# Shaping an antibody Fv against a DUF3127 domain-containing protein

Our target was a DUF3127 domain-containing protein from the Chryseobacterium group.

Target sequence: MKLKATIVDETSPDHNSVIVSFEGDKNKKHFEIKCDFNPYVHKMRKWDSWEFSITWDSEIYTDKKTGEKSYFTYLICQRAVEINSPYGKKD

Starting Fv, numbered sequentially along each chain: VH: QVQLVQSGAEVKKPGSSVKVSCKASGGSFSDDEYSWVRQAPGQGLEYLGWIYPSVGVTKYNEKFKGRVTITADKSTSTAYMELSSLRSEDTAVYYCARGKNTLEGTSPMAYWGQGTMVTVSS VL: DVVMTQSPLSLPVTLGQPASISCRSSQSLRLSDGNNKLYWFQQRPGQSPRRLIYKGSNRDSGVPDRFSGSGSGTDFTLKISRVEAEDVGVYYCMQNTGGGATFGQGTKLEIK

Structure prediction before any mutation:
Amino acid sequence: MKLKATIVDETSPDHNSVIVSFEGDKNKKHFEIKCDFNPYVHKMRKWDSWEFSITWDSEIYTDKKTGEKSYFTYLICQRAVEINSPYGKKD
Amino acid sequence: QVQLVQSGAEVKKPGSSVKVSCKASGGSFSDDEYSWVRQAPGQGLEYLGWIYPSVGVTKYNEKFKGRVTITADKSTSTAYMELSSLRSEDTAVYYCARGKNTLEGTSPMAYWGQGTMVTVSS
Amino acid sequence: DVVMTQSPLSLPVTLGQPASISCRSSQSLRLSDGNNKLYWFQQRPGQSPRRLIYKGSNRDSGVPDRFSGSGSGTDFTLKISRVEAEDVGVYYCMQNTGGGATFGQGTKLEIK
């Protein structure tokens, strides 16, 4: 699924993720997208617009004592293409 | 032709430091990932950490936290690894390795240097 | 930490016969796109390591067809369809899932 988004925050420089707000979201919710690349190397800066090819992944944790399950959903970037920057990239 | 050429062998005393260099040629130095791996005599491979020279971002193996420092000099296309507070257990061949970090994913340790023997003896 | 376990640790093989090396990880290495963050390296006697296989099953440029990687998740295999004299050395699997790289113990391939 291809979705357009704006970078709205950064994670730790040694982490491979970005925080985005998706185009068309009136509530301007923030979502983490996990990547198989370092966003700092690729100059994915706050307020840049990118198009992400996104899939979903899941993790289930079962508490050994109670048997209670917790479900975690992750957004995964397969490809990213820059759309806009407030300042053009020259690199 | 990507090439990684490392500095020469070193003999060090316990408690001292060593700084190993890795000079890259071919391709673009600053856009790649540079990793450091060591191999004690007759033993397997052990990861130390990496650097992205373009942005100076590093990550270290927690086993070596506080003793290893990885740096890069873009003007000379050279990566460095410094290991402090040397012990006899640090006697090993130290390798640098060059990988890619593209928007399509990472490709670690595609090219390797020749290795640098560091001997720590009292 | 992700623990990588290889078997066998020593592998004597007759020239021209197949060889198979197993690697098991303590955690799944599978990405949602079907790729695995699993790599295979060859170290010939007295030489630096050389990458053979990236992302589980992709051969690097210049690696002979007789080498193949397979497996997914936690169980991976490197196969050599017909062992040649130049294949003598130590083979390592490696994971790279973001917490830092971890190598298996190595498998020493020898001609008997």

Every structure and every effect on binding that follows was a computed prediction, not a measurement.

## 1. Heavy-chain L103->Y

Let's begin in CDR-H3, where heavy-chain L103->Y was predicted to be damaging. The leucine had nestled against target F37, H42 and W50, whereas the tyrosine variant could not be placed reliably on the target. A larger, more polar side chain may have fitted poorly among those rings. The starting design remained the running best.

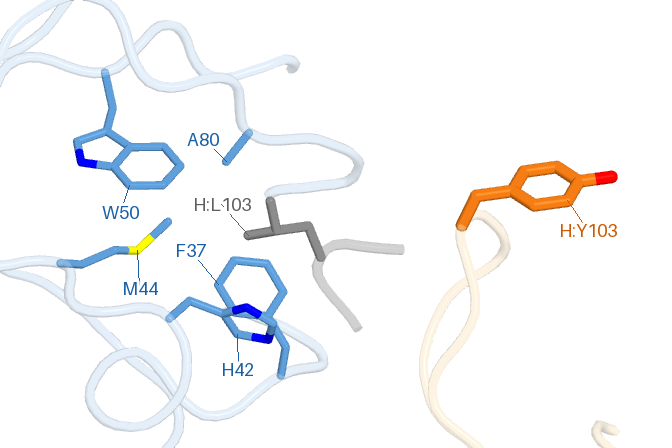
Heavy-chain L103->Y is overlaid on the earlier pose, with the old side chain gray, the new one orange, and target residues including F37, H42 and W50 blue. In every panel, a dashed line is a polar contact in that particular model; the discussion ignores those that don't recur across predictions.

## 2. Light-chain D33->G

Over in CDR-L1, light-chain D33->G left predicted binding essentially unchanged. The aspartate had only grazed target Q78, and the glycine made a backbone hydrogen bond to target D57. Neighboring light-chain residues gained packing on target D36 and I76, while CDR-H2 lost some on target D14 and N38. Perhaps these shifts cancelled out. The glycine was not kept.

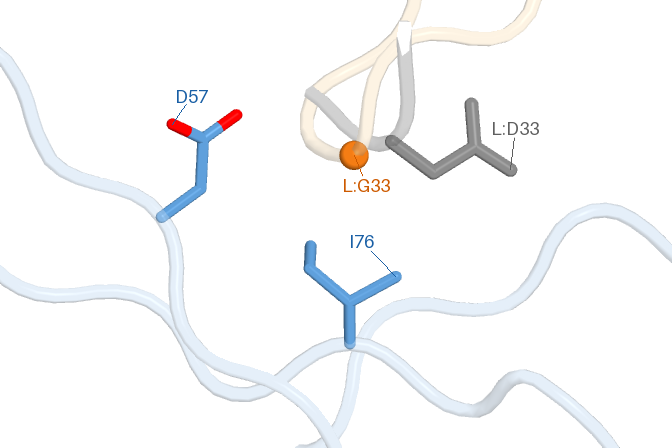
Light-chain D33->G appears near target D57 and I76, with the old binder overlaid on the new pose.

## 3. Heavy-chain L103->F

With heavy-chain L103->F, predicted binding was weaker. The leucine's packing on target F37, H42 and W50 gave way to an uncertain pose. Notice that phenylalanine lacks tyrosine's hydroxyl, so polarity could not explain both results. The bulk or flat shape of the ring seemed a likelier problem, and leucine stayed.

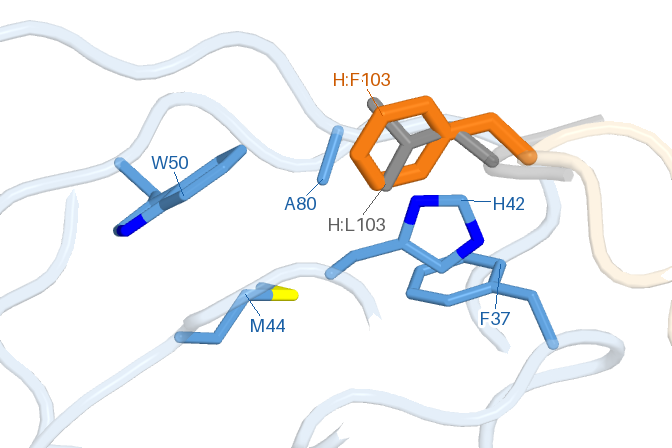
Heavy-chain L103->F is shown among target F37, H42, M44, W50 and A80.

## 4. Light-chain D33->K

Light-chain D33->K ranked better and became the running best. The residue itself merely traded a glancing contact with target Q78 for one with D57. But look around it: light-chain R30 gained a salt bridge to target D57, and heavy-chain V57 and T106 picked up packing on target Y40 and F37, respectively. CDR-H2 again lost packing on target D14 and N38.

Glycine had also removed the negative charge, without a predicted benefit, so the added positive charge may have helped this loop settle beside the acidic target D57.

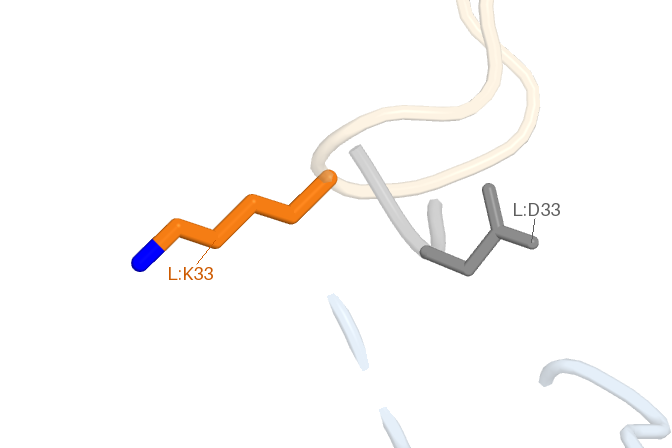
Light-chain D33->K is shown with the old binder overlaid on the new pose and no target residue near enough to draw.

## 5. Light-chain L31->F

In the same loop, light-chain L31->F was predicted to be advantageous. Leucine had rested on target C35 and D36; phenylalanine kept both and also reached K34 and I76. Its broad ring plausibly covered more of this surface, since isoleucine and the hydrocarbon stem of lysine both offer nonpolar packing. The change was carried forward.

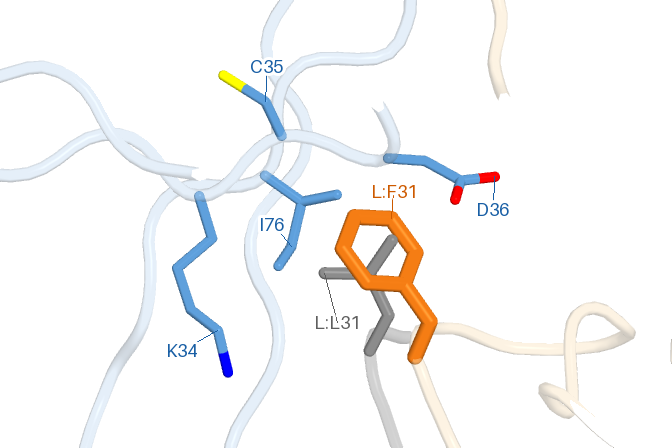
Light-chain L31->F is shown beside target K34, C35, D36 and I76.

## 6. Light-chain K37->R

Light-chain K37->R, also in CDR-L1, was predicted to be neutral. Both side chains formed a salt bridge with target D36, suggesting that the positive charge mattered more than the group carrying it. The running best kept its lysine.

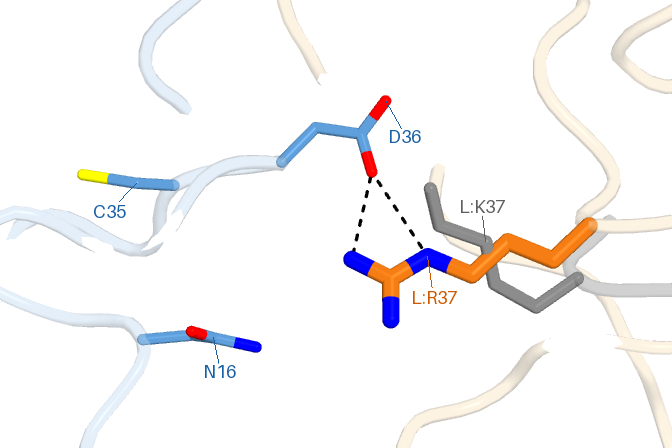
Light-chain K37->R appears with target N16, C35 and D36.

## 7. Heavy-chain K59->A

Now to CDR-H2, where heavy-chain K59->A reduced predicted binding. The lysine had formed a salt bridge with target D14 in the starting design, though in the running best it only brushed that residue. Alanine made no consistent contact, and heavy-chain V57 gained packing on target V41. Those contacts did not really explain the loss, although longer-range attraction to D14 might have. Lysine was retained.

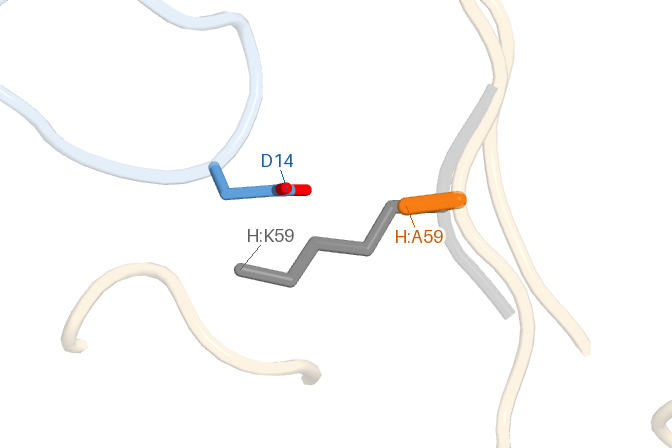
Heavy-chain K59->A is shown near target D14.

## 8. Light-chain F31->R

The light-chain F31->R variant ranked worse than the running best. Arginine made hydrogen bonds to the backbone of target N16 and C35, but gave up the ring's packing across target K34, C35, D36 and I76. Remember that polar groups must shed water to form such bonds, so these probably did not repay the lost packing. Phenylalanine stayed.

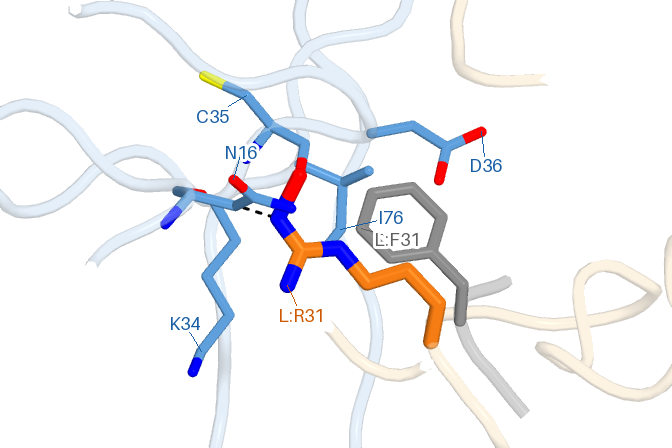
Light-chain F31->R is drawn with target N16, K34, C35, D36 and I76.

## 9. Heavy-chain E104->W

Back in CDR-H3, heavy-chain E104->W was predicted to be strongly deleterious. Glutamate had lain against target R79 and formed a salt bridge with it; with tryptophan, no dependable binding arrangement emerged. The lost charge pair was a likely cause, though the added bulk could also have contributed. The change was dropped.

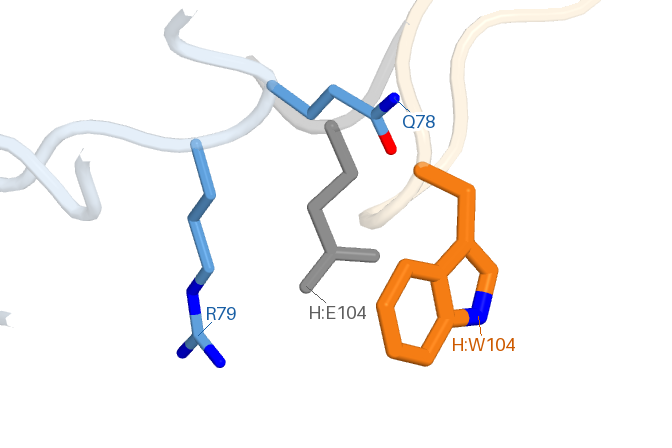
Heavy-chain E104->W appears beside target Q78 and R79.

## 10. Heavy-chain T58->A

Heavy-chain T58->A was predicted to be tolerated, ranking about level with the running best. Neither residue at this CDR-H2 position engaged the target consistently, which presumably left little to gain or lose. Threonine remained.

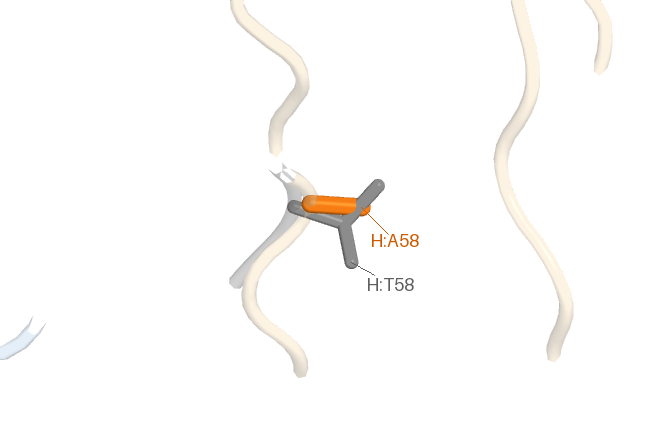
Heavy-chain T58->A is shown with no target residue close enough to draw.

## 11. Heavy-chain N101->Y + heavy-chain L103->I + light-chain K55->N

Together, heavy-chain N101->Y + heavy-chain L103->I + light-chain K55->N made predicted binding far weaker. Consider what had been there: heavy-chain N101 hydrogen-bonded to target H42, heavy-chain L103 sat against the target's aromatic cluster, and light-chain K55 in CDR-L2 formed a salt bridge with target D36. The variant had no trustworthy pose, and no single change could be blamed. None was kept.

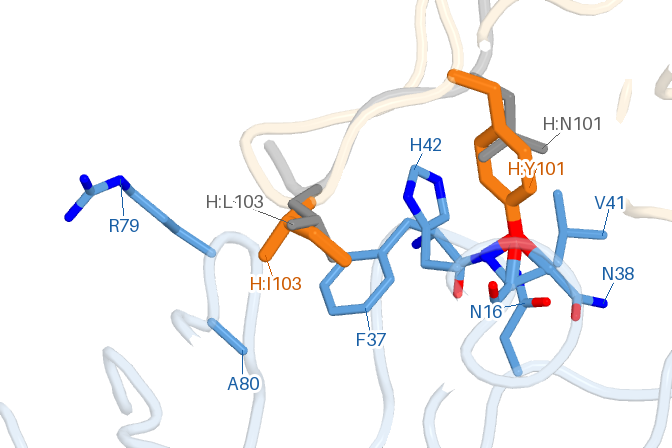
Heavy-chain N101->Y + L103->I are shown with target residues including F37, N38, H42 and A80.

## 12. Heavy-chain V55->N

Heavy-chain V55->N, in CDR-H2, improved predicted binding. Valine had leaned on target V41, whereas asparagine hydrogen-bonded to that residue's backbone and rested against target K43. Elsewhere, heavy-chain W50 and Y52 gained packing on target V41 and H42, respectively, and heavy-chain L103 formed a backbone-to-backbone hydrogen bond with target A80. Heavy-chain N101 lost its backbone hydrogen bond to target H42.

The benefit may have come from this wider resettling as much as from the new amide. This variant became the running best.

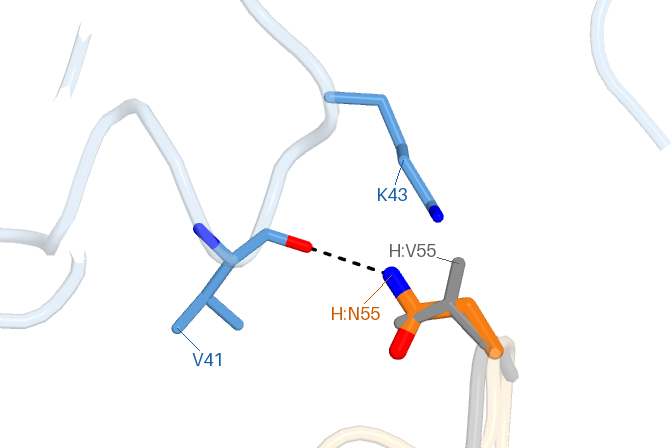
Heavy-chain V55->N appears near target V41 and K43, with the old binder overlaid on the new pose.

## 13. Heavy-chain N101->T

Heavy-chain N101->T was predicted to be severely damaging. Asparagine had still held a hydrogen bond to target H42, and with threonine the complex could not be modelled convincingly. In these particular surroundings, the shorter, branched side chain may have disturbed the fit of CDR-H3. The running best was left as it was.

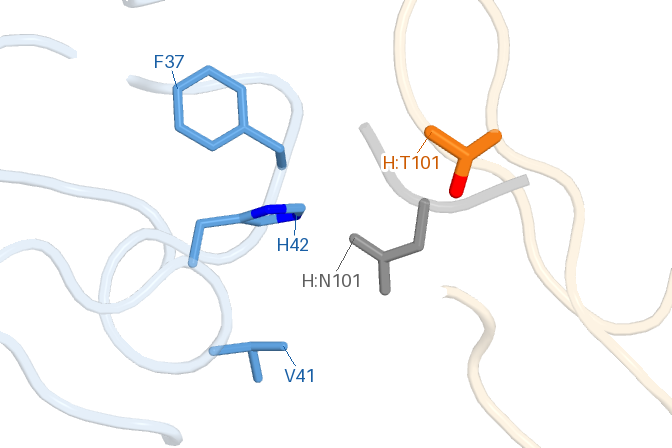
Heavy-chain N101->T is drawn with target F37, V41 and H42.

## 14. Heavy-chain N101->T + light-chain K37->Y + light-chain T97->N

The combination heavy-chain N101->T + light-chain K37->Y + light-chain T97->N ranked far worse and was set aside. The original residues had supplied, in order, a hydrogen bond to target H42, a salt bridge to target D36 and a faint CDR-L3 contact with target N16. The new pose was too uncertain to interpret. Because the heavy-chain change had already ranked far worse alone, we learned little about the other two.

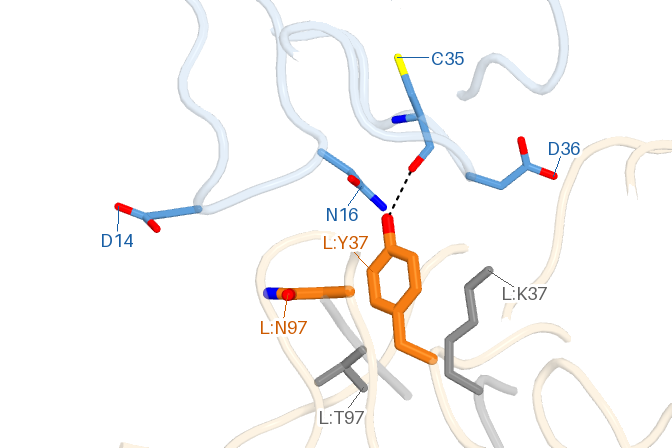
Light-chain K37->Y + T97->N are shown near target D14, N16, C35 and D36.

## 15. Heavy-chain W50->M + N101->T + T106->S

Heavy-chain W50->M + N101->T + T106->S was predicted to be beneficial, and all three changes entered the running best. Heavy-chain T101 both hydrogen-bonded to target H42 and packed against it. Heavy-chain S106 preserved the hydrogen bonds to the backbone of target D36 but lost the packing on F37, and heavy-chain M50 gave up the tryptophan's contact with target V41.

Meanwhile, heavy-chain V57 reached target P13, heavy-chain Y52 left target H42, and heavy-chain N55 lost its contacts with target V41 and K43.

So why did threonine at 101 fare differently here? The contacts alone did not say. One or both of the smaller companion residues may have given CDR-H3 room to accommodate it, but the credit belonged to the combination.

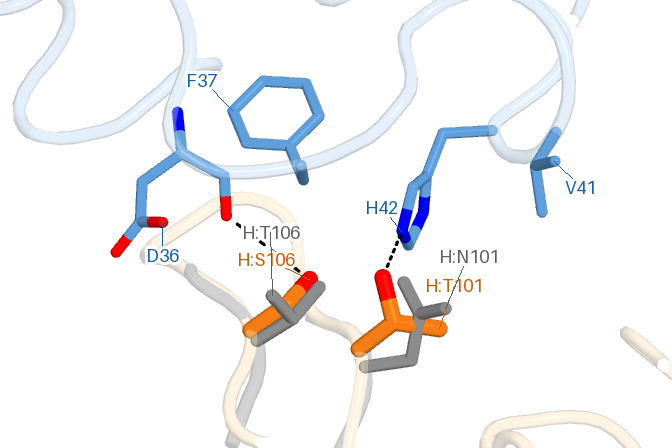
Heavy-chain N101->T + T106->S appear with target D36, F37, V41 and H42.

## 16. Heavy-chain K59->R + heavy-chain G105->L + light-chain F31->R

With heavy-chain K59->R + heavy-chain G105->L + light-chain F31->R, predicted binding was greatly reduced. Heavy-chain K59 had skimmed target P13, heavy-chain G105 had skimmed target D36 and F37, and light-chain F31 had covered target K34, C35, D36 and I76. No reliable pose remained. Arginine at light-chain 31 had already ranked worse alone, and replacing glycine might have crowded CDR-H3, but the effects could not be separated. The variant was discarded.

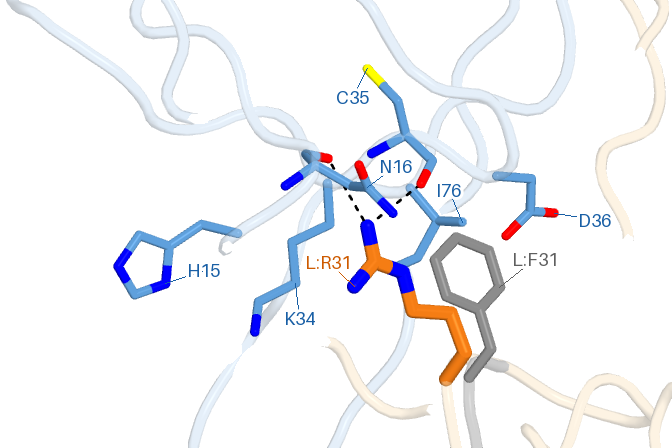
Light-chain F31->R is shown with target residues including K34, C35, D36 and I76.

## The overall best design

That left variant 15 as the overall best, carrying heavy-chain W50->M + V55->N + N101->T + T106->S and light-chain L31->F + D33->K. It ranked far better than the start, although confidence in its predicted interface was moderate.

Final sequence: VH: QVQLVQSGAEVKKPGSSVKVSCKASGGSFSDDEYSWVRQAPGQGLEYLGMIYPSNGVTKYNEKFKGRVTITADKSTSTAYMELSSLRSEDTAVYYCARGKTTLEGSSPMAYWGQGTMVTVSS VL: DVVMTQSPLSLPVTLGQPASISCRSSQSLRFSKGNNKLYWFQQRPGQSPRRLIYKGSNRDSGVPDRFSGSGSGTDFTLKISRVEAEDVGVYYCMQNTGGGATFGQGTKLEIK

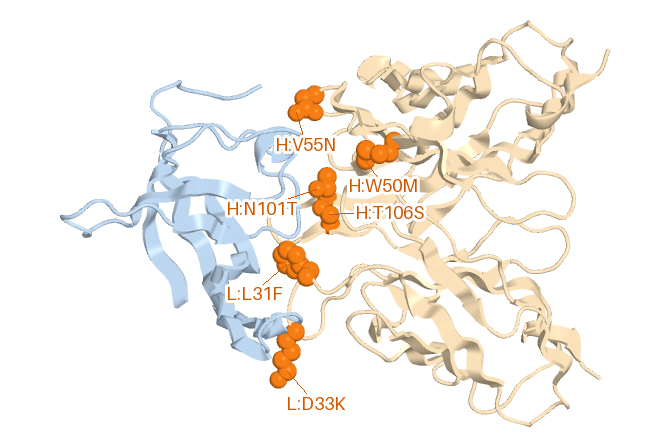
The whole final complex is shown with the target pale blue, the binder pale orange and the side chains that differ from the start as orange spheres.

## What this target wanted from a binder

What should you take away? The predictions favored complementary charges: light-chain K37 and K55 at target D36, light-chain R30 and K33 near target D57, and heavy-chain E104 at target R79. Arginine served about equally well at light-chain 37. Target D36 also took hydrogen bonds from light-chain N35 and heavy-chain S106.

For packing, they favored an aromatic ring at light-chain 31, but leucine at heavy-chain 103 against target F37, H42 and W50. Heavy-chain Y52 and V57 covered the target helix around V41, and asparagine was preferred to valine at heavy-chain 55, though its contacts did not persist. Target H42 paired with a small hydrogen-bonding residue at heavy-chain 101, where threonine was favored only alongside heavy-chain M50 and S106.

Finally, the predictions argued against phenylalanine or tyrosine at heavy-chain 103, tryptophan at heavy-chain 104, alanine at heavy-chain 59 and arginine at light-chain 31.